Mutating an antibody Fv against a Streptomycetaceae acyl carrier protein

The surface covered by the binder lay mostly in the C-terminal half of the target, an acyl carrier protein from Streptomycetaceae. It took in a hydrophobic patch between helices, an adjoining loop, the last helix with its polar tail, and a little of the N-terminal segment. All structures and binding outcomes here were computed, and none was measured.

Target sequence: MTDQQQPAPAIHPRLRDLLVHELRIEPDALNPTSTLAAIGLDSLAEVELSVLLTEEFGTPVTEDQITGLHTLENLNRFFISTSQEG

Starting Fv: VH: QVQLVQSGAEVKKPGASVKVSCKASGYTFTKTYMHWVRQAPGQGLEYMGWINPKSGDTNYAQKFQGRVTMTRDTSISTVYMEVRRLRSDDTAVYYCATLAFVGLVWGQGTLVTVSS VL: DIVMTQSPSSLSASVGDRVTITCRASQNEDGLLHWYQHEPGKAPKLLIYAADNLAGGVTSRFSGSGSGTDFTLTISTLQPEDFATYYCLQAERSSVTFGGGTKVDIK

Here is the predicted structure of the unmutated complex.
């Protein structure tokens, strides 16, 4: 069910870069409605992502917080909202 | 651990000013905005505005423009919020808060009582 | 601007009751709506982030649900420490919006 929702924002270029180049996730797997597990974020990748996001935002990001987002779309929305320049 | 520690309670007379400090630790101070929110007795939360600690830029809610000044000292990771020309309806608990990944982290609050 | 409307504004309940609080946003808040518990004199405490995720260290008596514009916080079995004011809240880098709060009082 996707046609009735408001348009999801495109994946932020920096998030895409982290997922593809730092975490080696296949670009073709980056479907917004996919779960984080389905795109290839296993437990090791989640640890690495938590470190990368902590460095990116300057505030701690935990594995549990990432797991709680469930989908790439949710991760992207949080990434955008946290990284917006004022 | 992200922590915001605010200065202690203050009692002021109408017409005075109050300056509340908020010291941050456990994160990169300059990478996220500091927000200020207050709560008057028996009322809900009221948004006051933000400061960008990196640039010093501020944005104040319309109700507070002209009376509120926010500043920072990056060398000690501290934000200051000053309310001038205090009135009795400025009696409130004042909070600093900063955006972490999944929402706000809040200071403990500073009670400011304005009474004649 | 986003307006968030909570219902009810207050309620009285007894220990053991199931409590339901609602929040309606003027625009879609998927993925960004949070619930906070607030006792005056203490910092607000995060309970639920992104509508339905329990924050670390928070008892499973709290749960959230909803999507789009309509959201619900539920306390399954009210305990003495749960008498507080609850807020729905959305925060972005330069924007914080919150509901009017729901005060939960002892009956």
């Amino acid at each position: 069910m996707t046609d009735q929702q408001q348009p999801a924002p495109a994946i932020h270029p920096r998030l895409r870069d982290l997922l593809v180049h730092e975490l080696r996730i296949e670009p073709d797997a980056l479907n917004p409605t996919s779960t984080l597990a389905a795109i290839g974020l296993d437990s090791l990748a989640e640890v690495e992502l938590s470190v990368l996001l902590t460095e990116e935002f300057g505030t701690p990001v935990t594995e549990d917080q990432i797991t709680g987002l469930h989908t790439l779309e949710n991760l992207n929305r949080f990434f955008i909202s946290t990284s917006q320049e004022g | 651990q992200v922590q915001l520690v605010q200065s202690g309670a203050e009692v002021k007379k109408p017409g005075a000013s109050v300056k509340v400090s908020c010291k941050a630790s456990g994160y990169t101070f300059t990478k996220t905005y500091m927000h200020w929110v207050r709560q008057a007795p028996g009322q809900g939360l009221e948004y006051m505005g933000w400061i960008n600690p990196k640039s010093g830029d501020t944005n104040y809610a319309q109700k507070f423009q002209g009376r509120v000044t926010m500043t920072r000292d990056t060398s000690i990771s501290t934000v200051y919020m000053e309310v001038r020309r205090l009135r009795s309806d400025d009696t409130a608990v004042y909070y600093c808060a900063t955006l972490a990944f999944v929402g706000l982290v809040w200071g403990q609050g500073t009670l400011v009582t304005v009474s004649s | 601007d986003i307006v968030m409307t909570q219902s009810p504004s207050s309620l009285s309940a007894s220990v053991g009751d199931r409590v339901t609080i609602t929040c309606r946003a003027s625009q879609n808040e998927d993925g960004l709506l949070h619930w906070y518990q607030h006792e005056p004199g203490k910092a607000p405490k995060l309970l639920i982030y992104a509508a339905d995720n329990l924050a670390g260290g928070v008892t499973s008596r709290f749960s959230g649900s909803g999507s789009g514009t309509d959201f619900t916080l539920t306390i399954s079995t009210l305990q003495p420490e749960d008498f507080a004011t609850y807020y729905c809240l959305q925060a972005e880098r330069s924007s914080v919006t919150f509901g009017g709060g729901t005060k939960v009082d002892i009956k």

Binder residues are marked HC (heavy chain) or LC (light chain), and unmarked residues belong to the target. Numbering runs sequentially along each chain and follows no antibody scheme. Each variant was made from, and compared with, the best design so far, called the template.

Variant 1. With HC F101L, the Fv modelled in complex with the target appeared to be a far weaker binder. HC Phe101, in CDR-H3, had rested against Leu53, Phe57, Val61, Leu69 and Phe78. The leucine variant could not be placed reliably, so its contacts were unknown. In this template, the broad ring may have been needed to seat the Fv on the hydrophobic patch. The starting design remained the template.

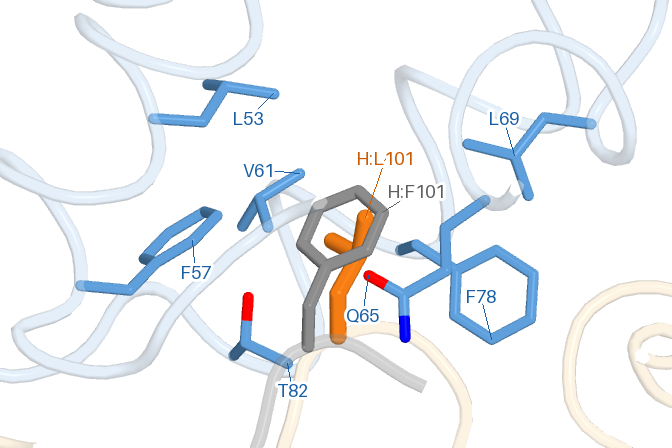
HC F101L, with the old side chain in gray, the new one in orange and target residues in blue, including Leu53, Phe57, Val61, Leu69 and Phe78. Only one of the repeated predictions is pictured each time, with dashes for its possible hydrogen bonds; some don't hold up in repeat predictions, and the text doesn't count them.

Variant 2. Set against the template, LC D30W, E92Y and R93Y together held the advantage in predicted binding. In CDR-L1, LC Asp30 had made no lasting contact, whereas tryptophan lay against Ala8, Pro9, Arg77 and Ile80. In CDR-L3, LC Tyr92 touched Ser81, as glutamate had. LC Tyr93 kept the main-chain hydrogen bond with Ser81 and lay along Ser83 and Gln84, giving up arginine's salt bridge to Glu85. HC Tyr33 also reached Gln84 and LC Leu32 reached Arg77, while LC Tyr49 lost its hydrogen bond to the Asp64 backbone. Added aromatic surface plausibly outweighed the polar losses, though no single mutation could be credited. This variant became the template.

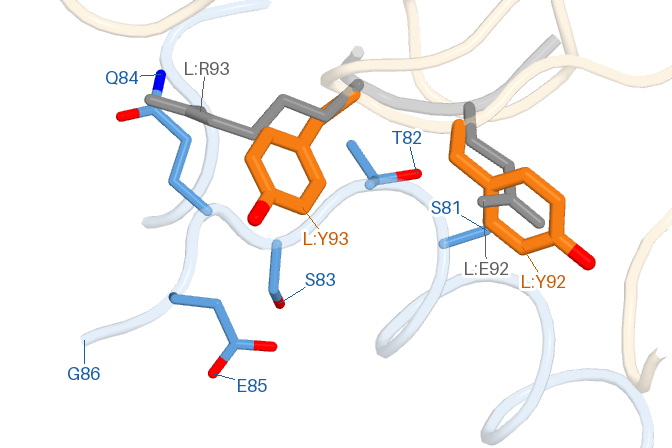
LC R93Y and E92Y beside the target's tail, from Ser81 to Gly86.

Variant 3. For LC Y49F, N53D and A91S, my reading of the prediction was that binding weakened greatly. Framework residue LC Tyr49 had leaned on Phe78, while LC Asn53 grazed Gly68 and LC Ala91 grazed Ser81. No dependable arrangement of the complex emerged. Removing a hydroxyl, adding negative charge near an acidic target or making a small side chain polar could each have contributed. The template was kept.

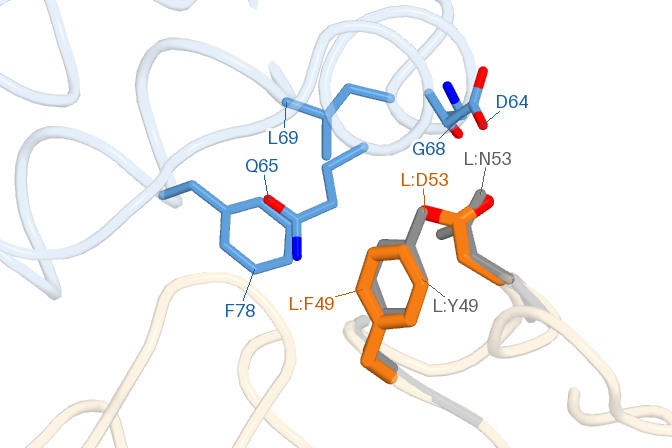
LC Y49F and N53D laid onto the template's pose, near Asp64, Gln65, Gly68, Leu69 and Phe78.

Variant 4. Carrying HC F101L, the current template was expected to hold the target less firmly. This time the complex could be placed. Leucine touched Gln65, Leu69 and Phe78 but no longer met Leu53, Phe57 or Val61, and both HC Val102 and LC Ala50 came away from Phe78. The smaller side chain apparently covered the patch less fully in this setting. The mutation was not kept.

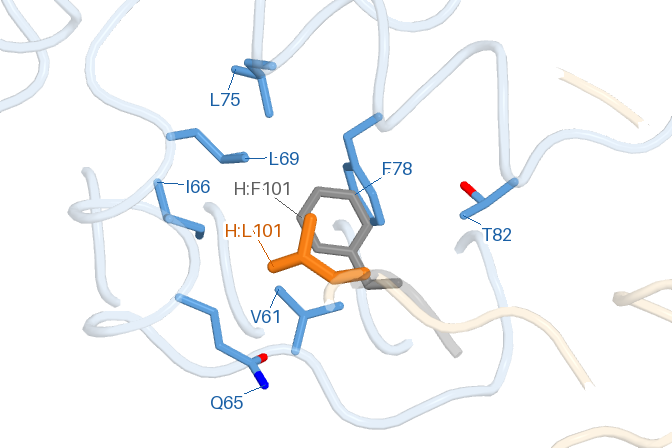
HC F101L among Val61, Gln65, Leu69 and Phe78.

Variant 5. When LC E29F was modelled, the stability of the complex was about the same. Neither glutamate nor phenylalanine at this CDR-L1 position held a contact with the target, which probably explained why so large a chemical change mattered so little. The template stayed as it was.

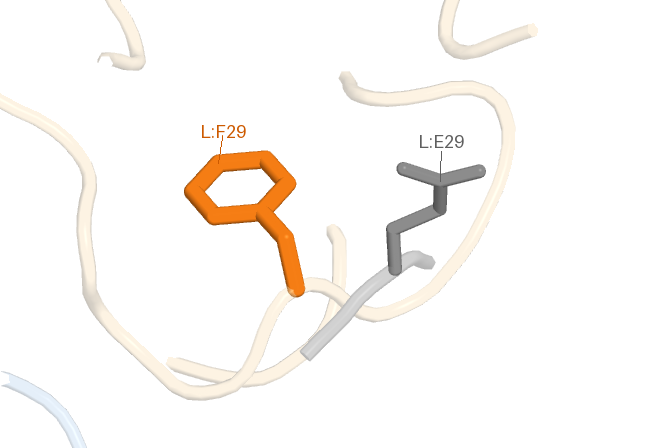
LC E29F, with no target residue close enough to be drawn.

Variant 6. Together, HC Y27H, HC T28A and LC N28Q seemed to hurt predicted binding. In CDR-H1, HC Tyr27 had lain against Thr59, and HC Thr28 had touched Gly58 and formed a main-chain hydrogen bond with it. Histidine and alanine only brushed this loop, and the bond disappeared. LC Gln28 met Gln5 just as asparagine had. Elsewhere, LC Tyr92 left Ser81, although LC Ala91 gained a backbone hydrogen bond to it, LC Tyr93 reached Ile80 and HC Val2 reached Thr59. The looser hold on Gly58 was a plausible cause, but was not tested alone. All three mutations were dropped.

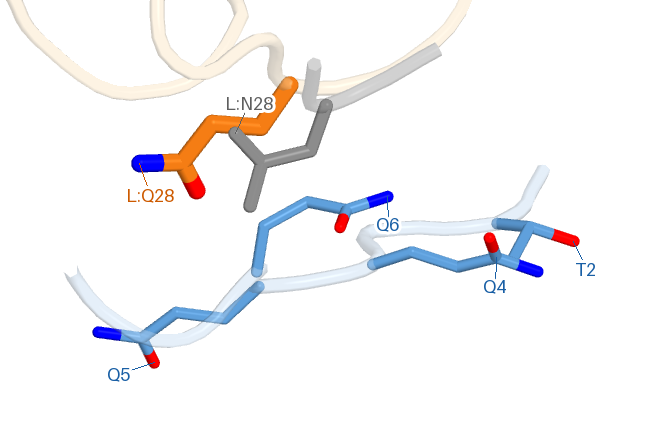
LC N28Q beside Gln4, Gln5 and Gln6.

Variant 7. The HC T30S variant, in its modelled complex, looked essentially no different as a binder. HC Thr30 had only skimmed Gln84, and serine made no lasting contact. The lost methyl group presumably contributed little at this edge of CDR-H1. The template was unchanged.

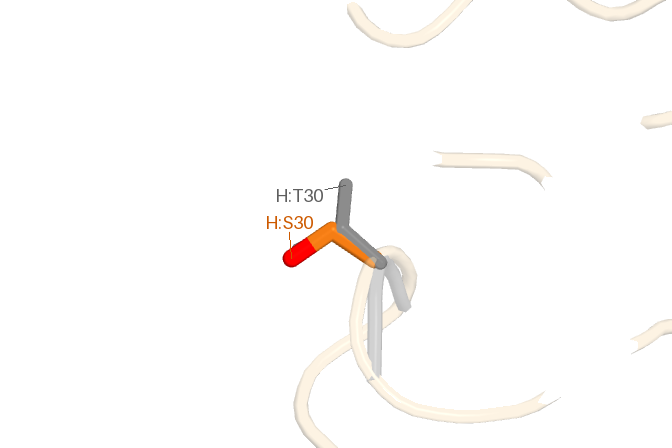
HC T30S, with no target residue within drawing range.

Variant 8. Between LC H34F and the template, predicted binding favoured the template. LC His34, at the end of CDR-L1, had been in contact with Phe78, but phenylalanine did not maintain that contact. LC Tyr92 again left Ser81 as LC Tyr93 reached Ile80. A greasier ring was therefore no guarantee of better packing, and histidine's smaller size or polar nitrogens may have suited the site better. Histidine was retained.

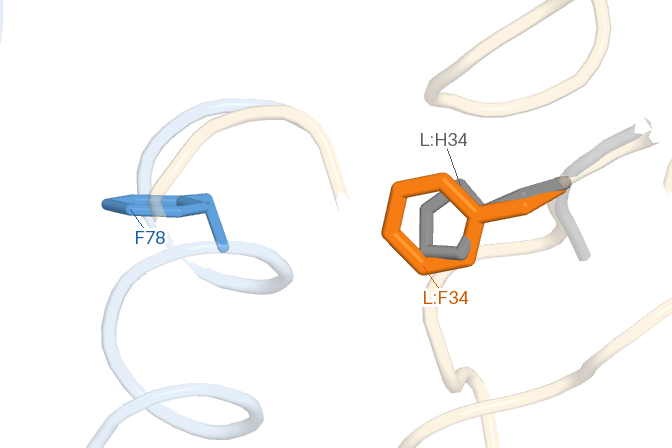
LC H34F next to Phe78.

Variant 9. From the model of HC T28H, I judged binding to be about unchanged. Histidine preserved both the packing against Gly58 and the main-chain hydrogen bond with it. Since that bond uses no side-chain atoms, quite different residues could presumably support it, provided the loop stayed in place. Threonine stayed in the template.

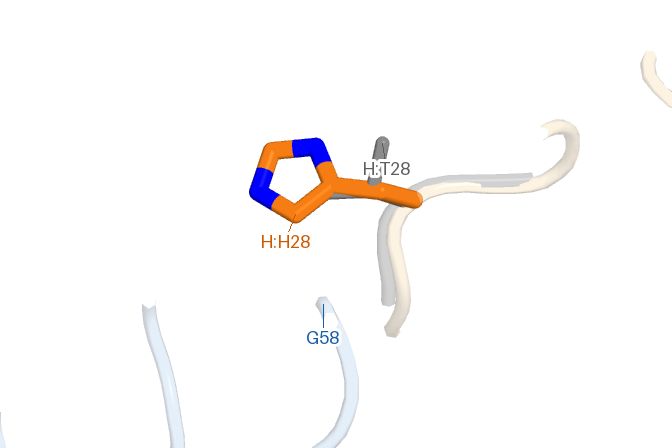
HC T28H next to Gly58.

Variant 10. Bearing HC F101L, LC E29F and LC W30D, the Fv was predicted to attach more firmly. HC Leu101 met Val61, Gln65 and Phe78, without the ring's contacts to Leu53, Phe57 and Leu69. Restoring LC Asp30 gave up packing on Ala8, Arg77 and Ile80 but kept Pro9, and the backbones of LC Phe29 and Asp30 both now hydrogen-bonded to Arg77. LC Leu32 gained Asn74 and HC Lys31 gained Gly58, while LC Ala50 lost Phe78.

On the same template, HC F101L alone had been unfavourable and LC E29F alone neutral. Removing the bulky tryptophan may have let CDR-L1 settle against Arg77, but LC W30D was never tried alone, so the gain belonged to the combination. All three were carried forward.

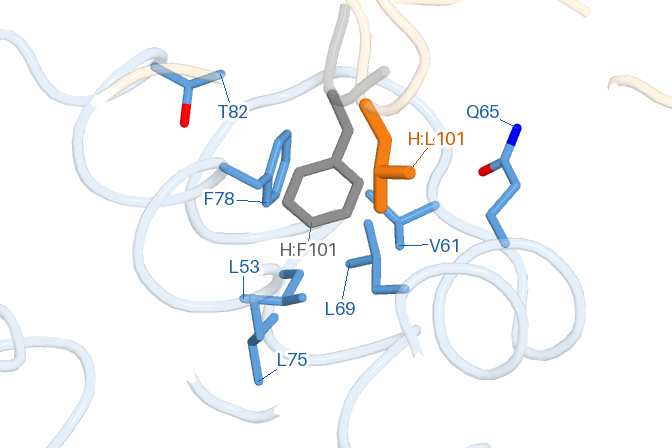
HC F101L with Leu53, Val61, Gln65, Leu69 and Phe78 around it.

Variant 11. Modelling HC L99V gave a less stable complex. HC Leu99, in CDR-H3, had sat against Thr82, whereas valine made only glancing contact with Thr59, Ser81 and Thr82. Valine is a carbon shorter and branches closer to the backbone, so it probably lacked the reach. Leucine was kept.

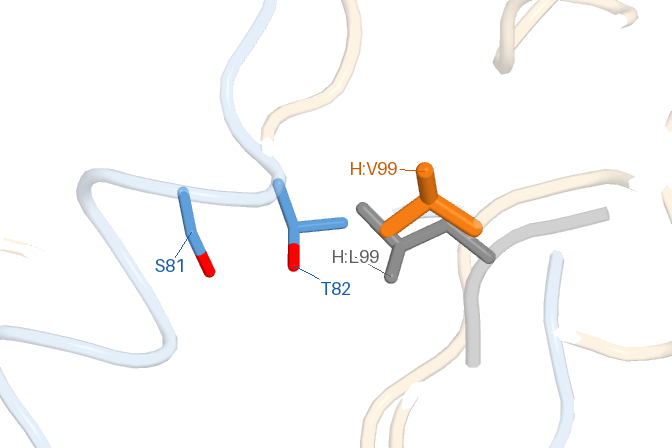
HC L99V near Ser81 and Thr82.

Variant 12. The set HC G26M, HC T28L and LC L32S appeared very damaging to predicted binding. HC Gly26 had grazed Pro60, HC Thr28 had held Gly58, and LC Leu32 had covered Asn74, Arg77 and Phe78. The variant could not be positioned with any certainty. Serine would offer the last helix much less nonpolar surface, and replacing glycine could have strained CDR-H1, but these effects were not separated. The template stood.

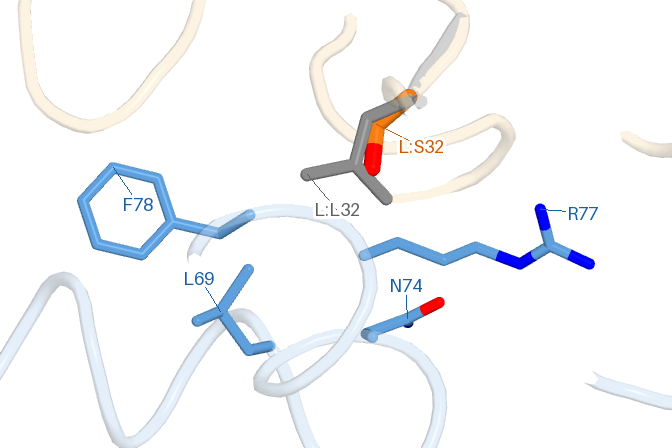
LC L32S superimposed on the template's pose, beside Leu69, Asn74, Arg77 and Phe78.

Variant 13. With HC T32L, Y33R and A100G, the modelled Fv looked like a weaker binder. HC Leu32 pressed on Thr59, which threonine had only brushed, and HC Arg33 kept tyrosine's contact with Gln84 while adding a hydrogen bond to its backbone. HC Gly100 grazed Thr82, where alanine had grazed Thr59 and Phe78. However, the Fv shifted, parting HC Val2 from Pro60, HC Lys31 from Gly58 and LC Tyr92 from Ser81. The local gains apparently did not repay those wider losses, and none of the mutations was kept.

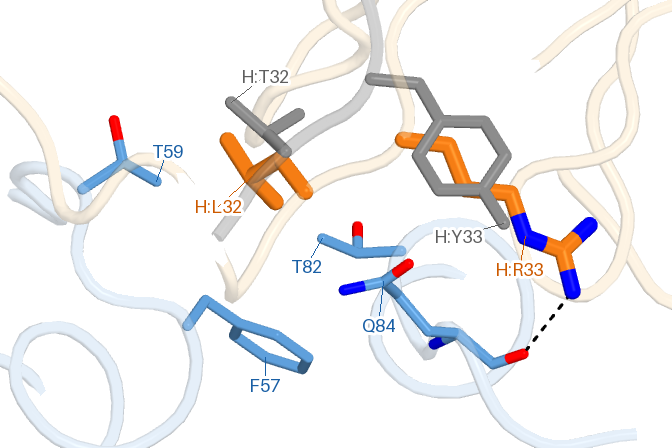
HC T32L and Y33R near Phe57, Thr59, Thr82 and Gln84.

Variant 14. HC Y27L, compared with the template, came out ahead in predicted binding. Leucine only skimmed Gly58 and Thr59, but HC Thr32 took up packing against Thr59. The ring was evidently dispensable, and leucine may have let CDR-H1 settle differently. Histidine had made equally light contact in variant 6, so lost packing at this position was unlikely to explain that result by itself. This variant became the template.

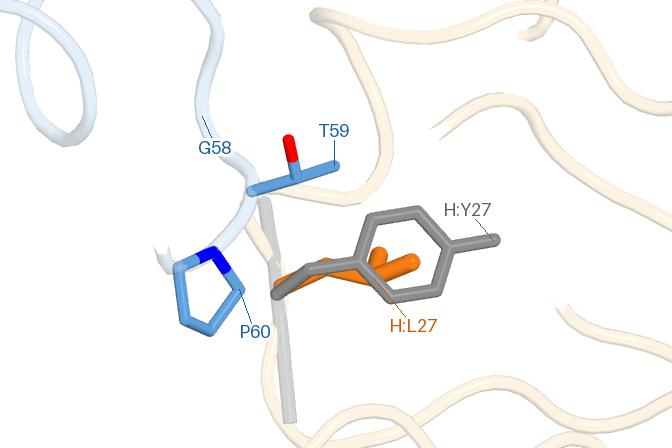
HC Y27L beside Gly58, Thr59 and Pro60.

Variant 15. For LC S94N, I took the prediction to mean stronger binding. Neither serine nor asparagine at this CDR-L3 position held a target contact. Framework residue LC Ser67 gained a hydrogen bond to Gln5, while HC Thr32 left Thr59 and LC Tyr93 lost a hydrogen bond to the Gln84 backbone. These contacts did not clearly explain the gain. The mutation was carried forward.

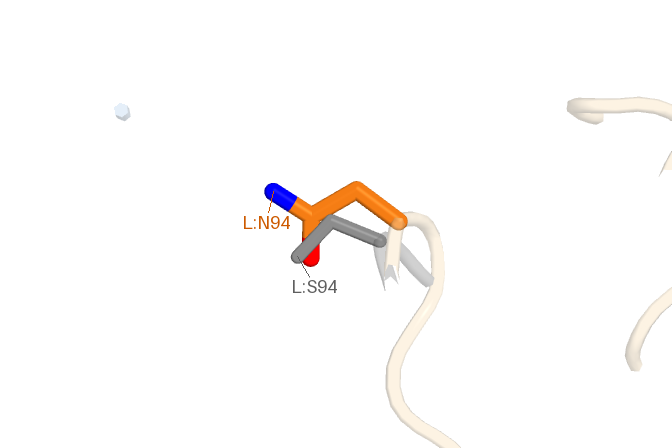
LC S94N, with no target residue near enough to be shown.

That last template was the best design overall, predicted to bind far better than the start and with a confidently modelled interface. It carried HC Y27L and F101L, and LC E29F, E92Y, R93Y and S94N.

Final Fv: VH: QVQLVQSGAEVKKPGASVKVSCKASGLTFTKTYMHWVRQAPGQGLEYMGWINPKSGDTNYAQKFQGRVTMTRDTSISTVYMEVRRLRSDDTAVYYCATLALVGLVWGQGTLVTVSS VL: DIVMTQSPSSLSASVGDRVTITCRASQNFDGLLHWYQHEPGKAPKLLIYAADNLAGGVTSRFSGSGSGTDFTLTISTLQPEDFATYYCLQAYYNSVTFGGGTKVDIK

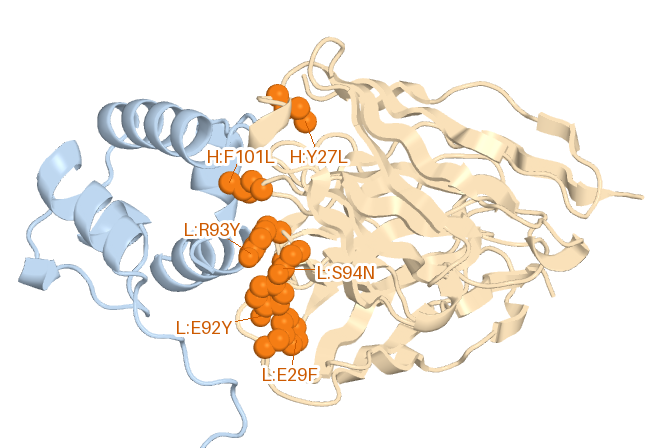
The whole final complex, with the target in pale blue, the binder in pale orange and side chains that differ from the start as orange spheres.

The predictions favoured a binder that covered the target's hydrophobic patch and secured its margins with hydrogen bonds involving backbone atoms. Val61, Leu69 and Phe78 called for a substantial nonpolar residue at HC 101, with phenylalanine preferred unless leucine came with LC Phe29 and Asp30. The last helix was served by leucines at HC 99, against Thr82, and LC 32, against Asn74, Arg77 and Phe78. Tyrosines at LC 92 and 93 suited the stretch from Ser81 to Gln84, where a salt bridge to Glu85 was not required. The recurring backbone links joined HC 28 (threonine or histidine) to Gly58, LC 29 and 30 to Arg77, and LC 93 to Ser81. Leucine at HC 27 and asparagine at LC 94 were also favoured, apparently indirectly.

The predictions argued against shortening HC Leu99, putting phenylalanine at LC 34, and gaining local contacts at the cost of displacing the Fv. They also suggested caution with LC Leu32, Tyr49 and Asn53, although those positions were only changed in groups.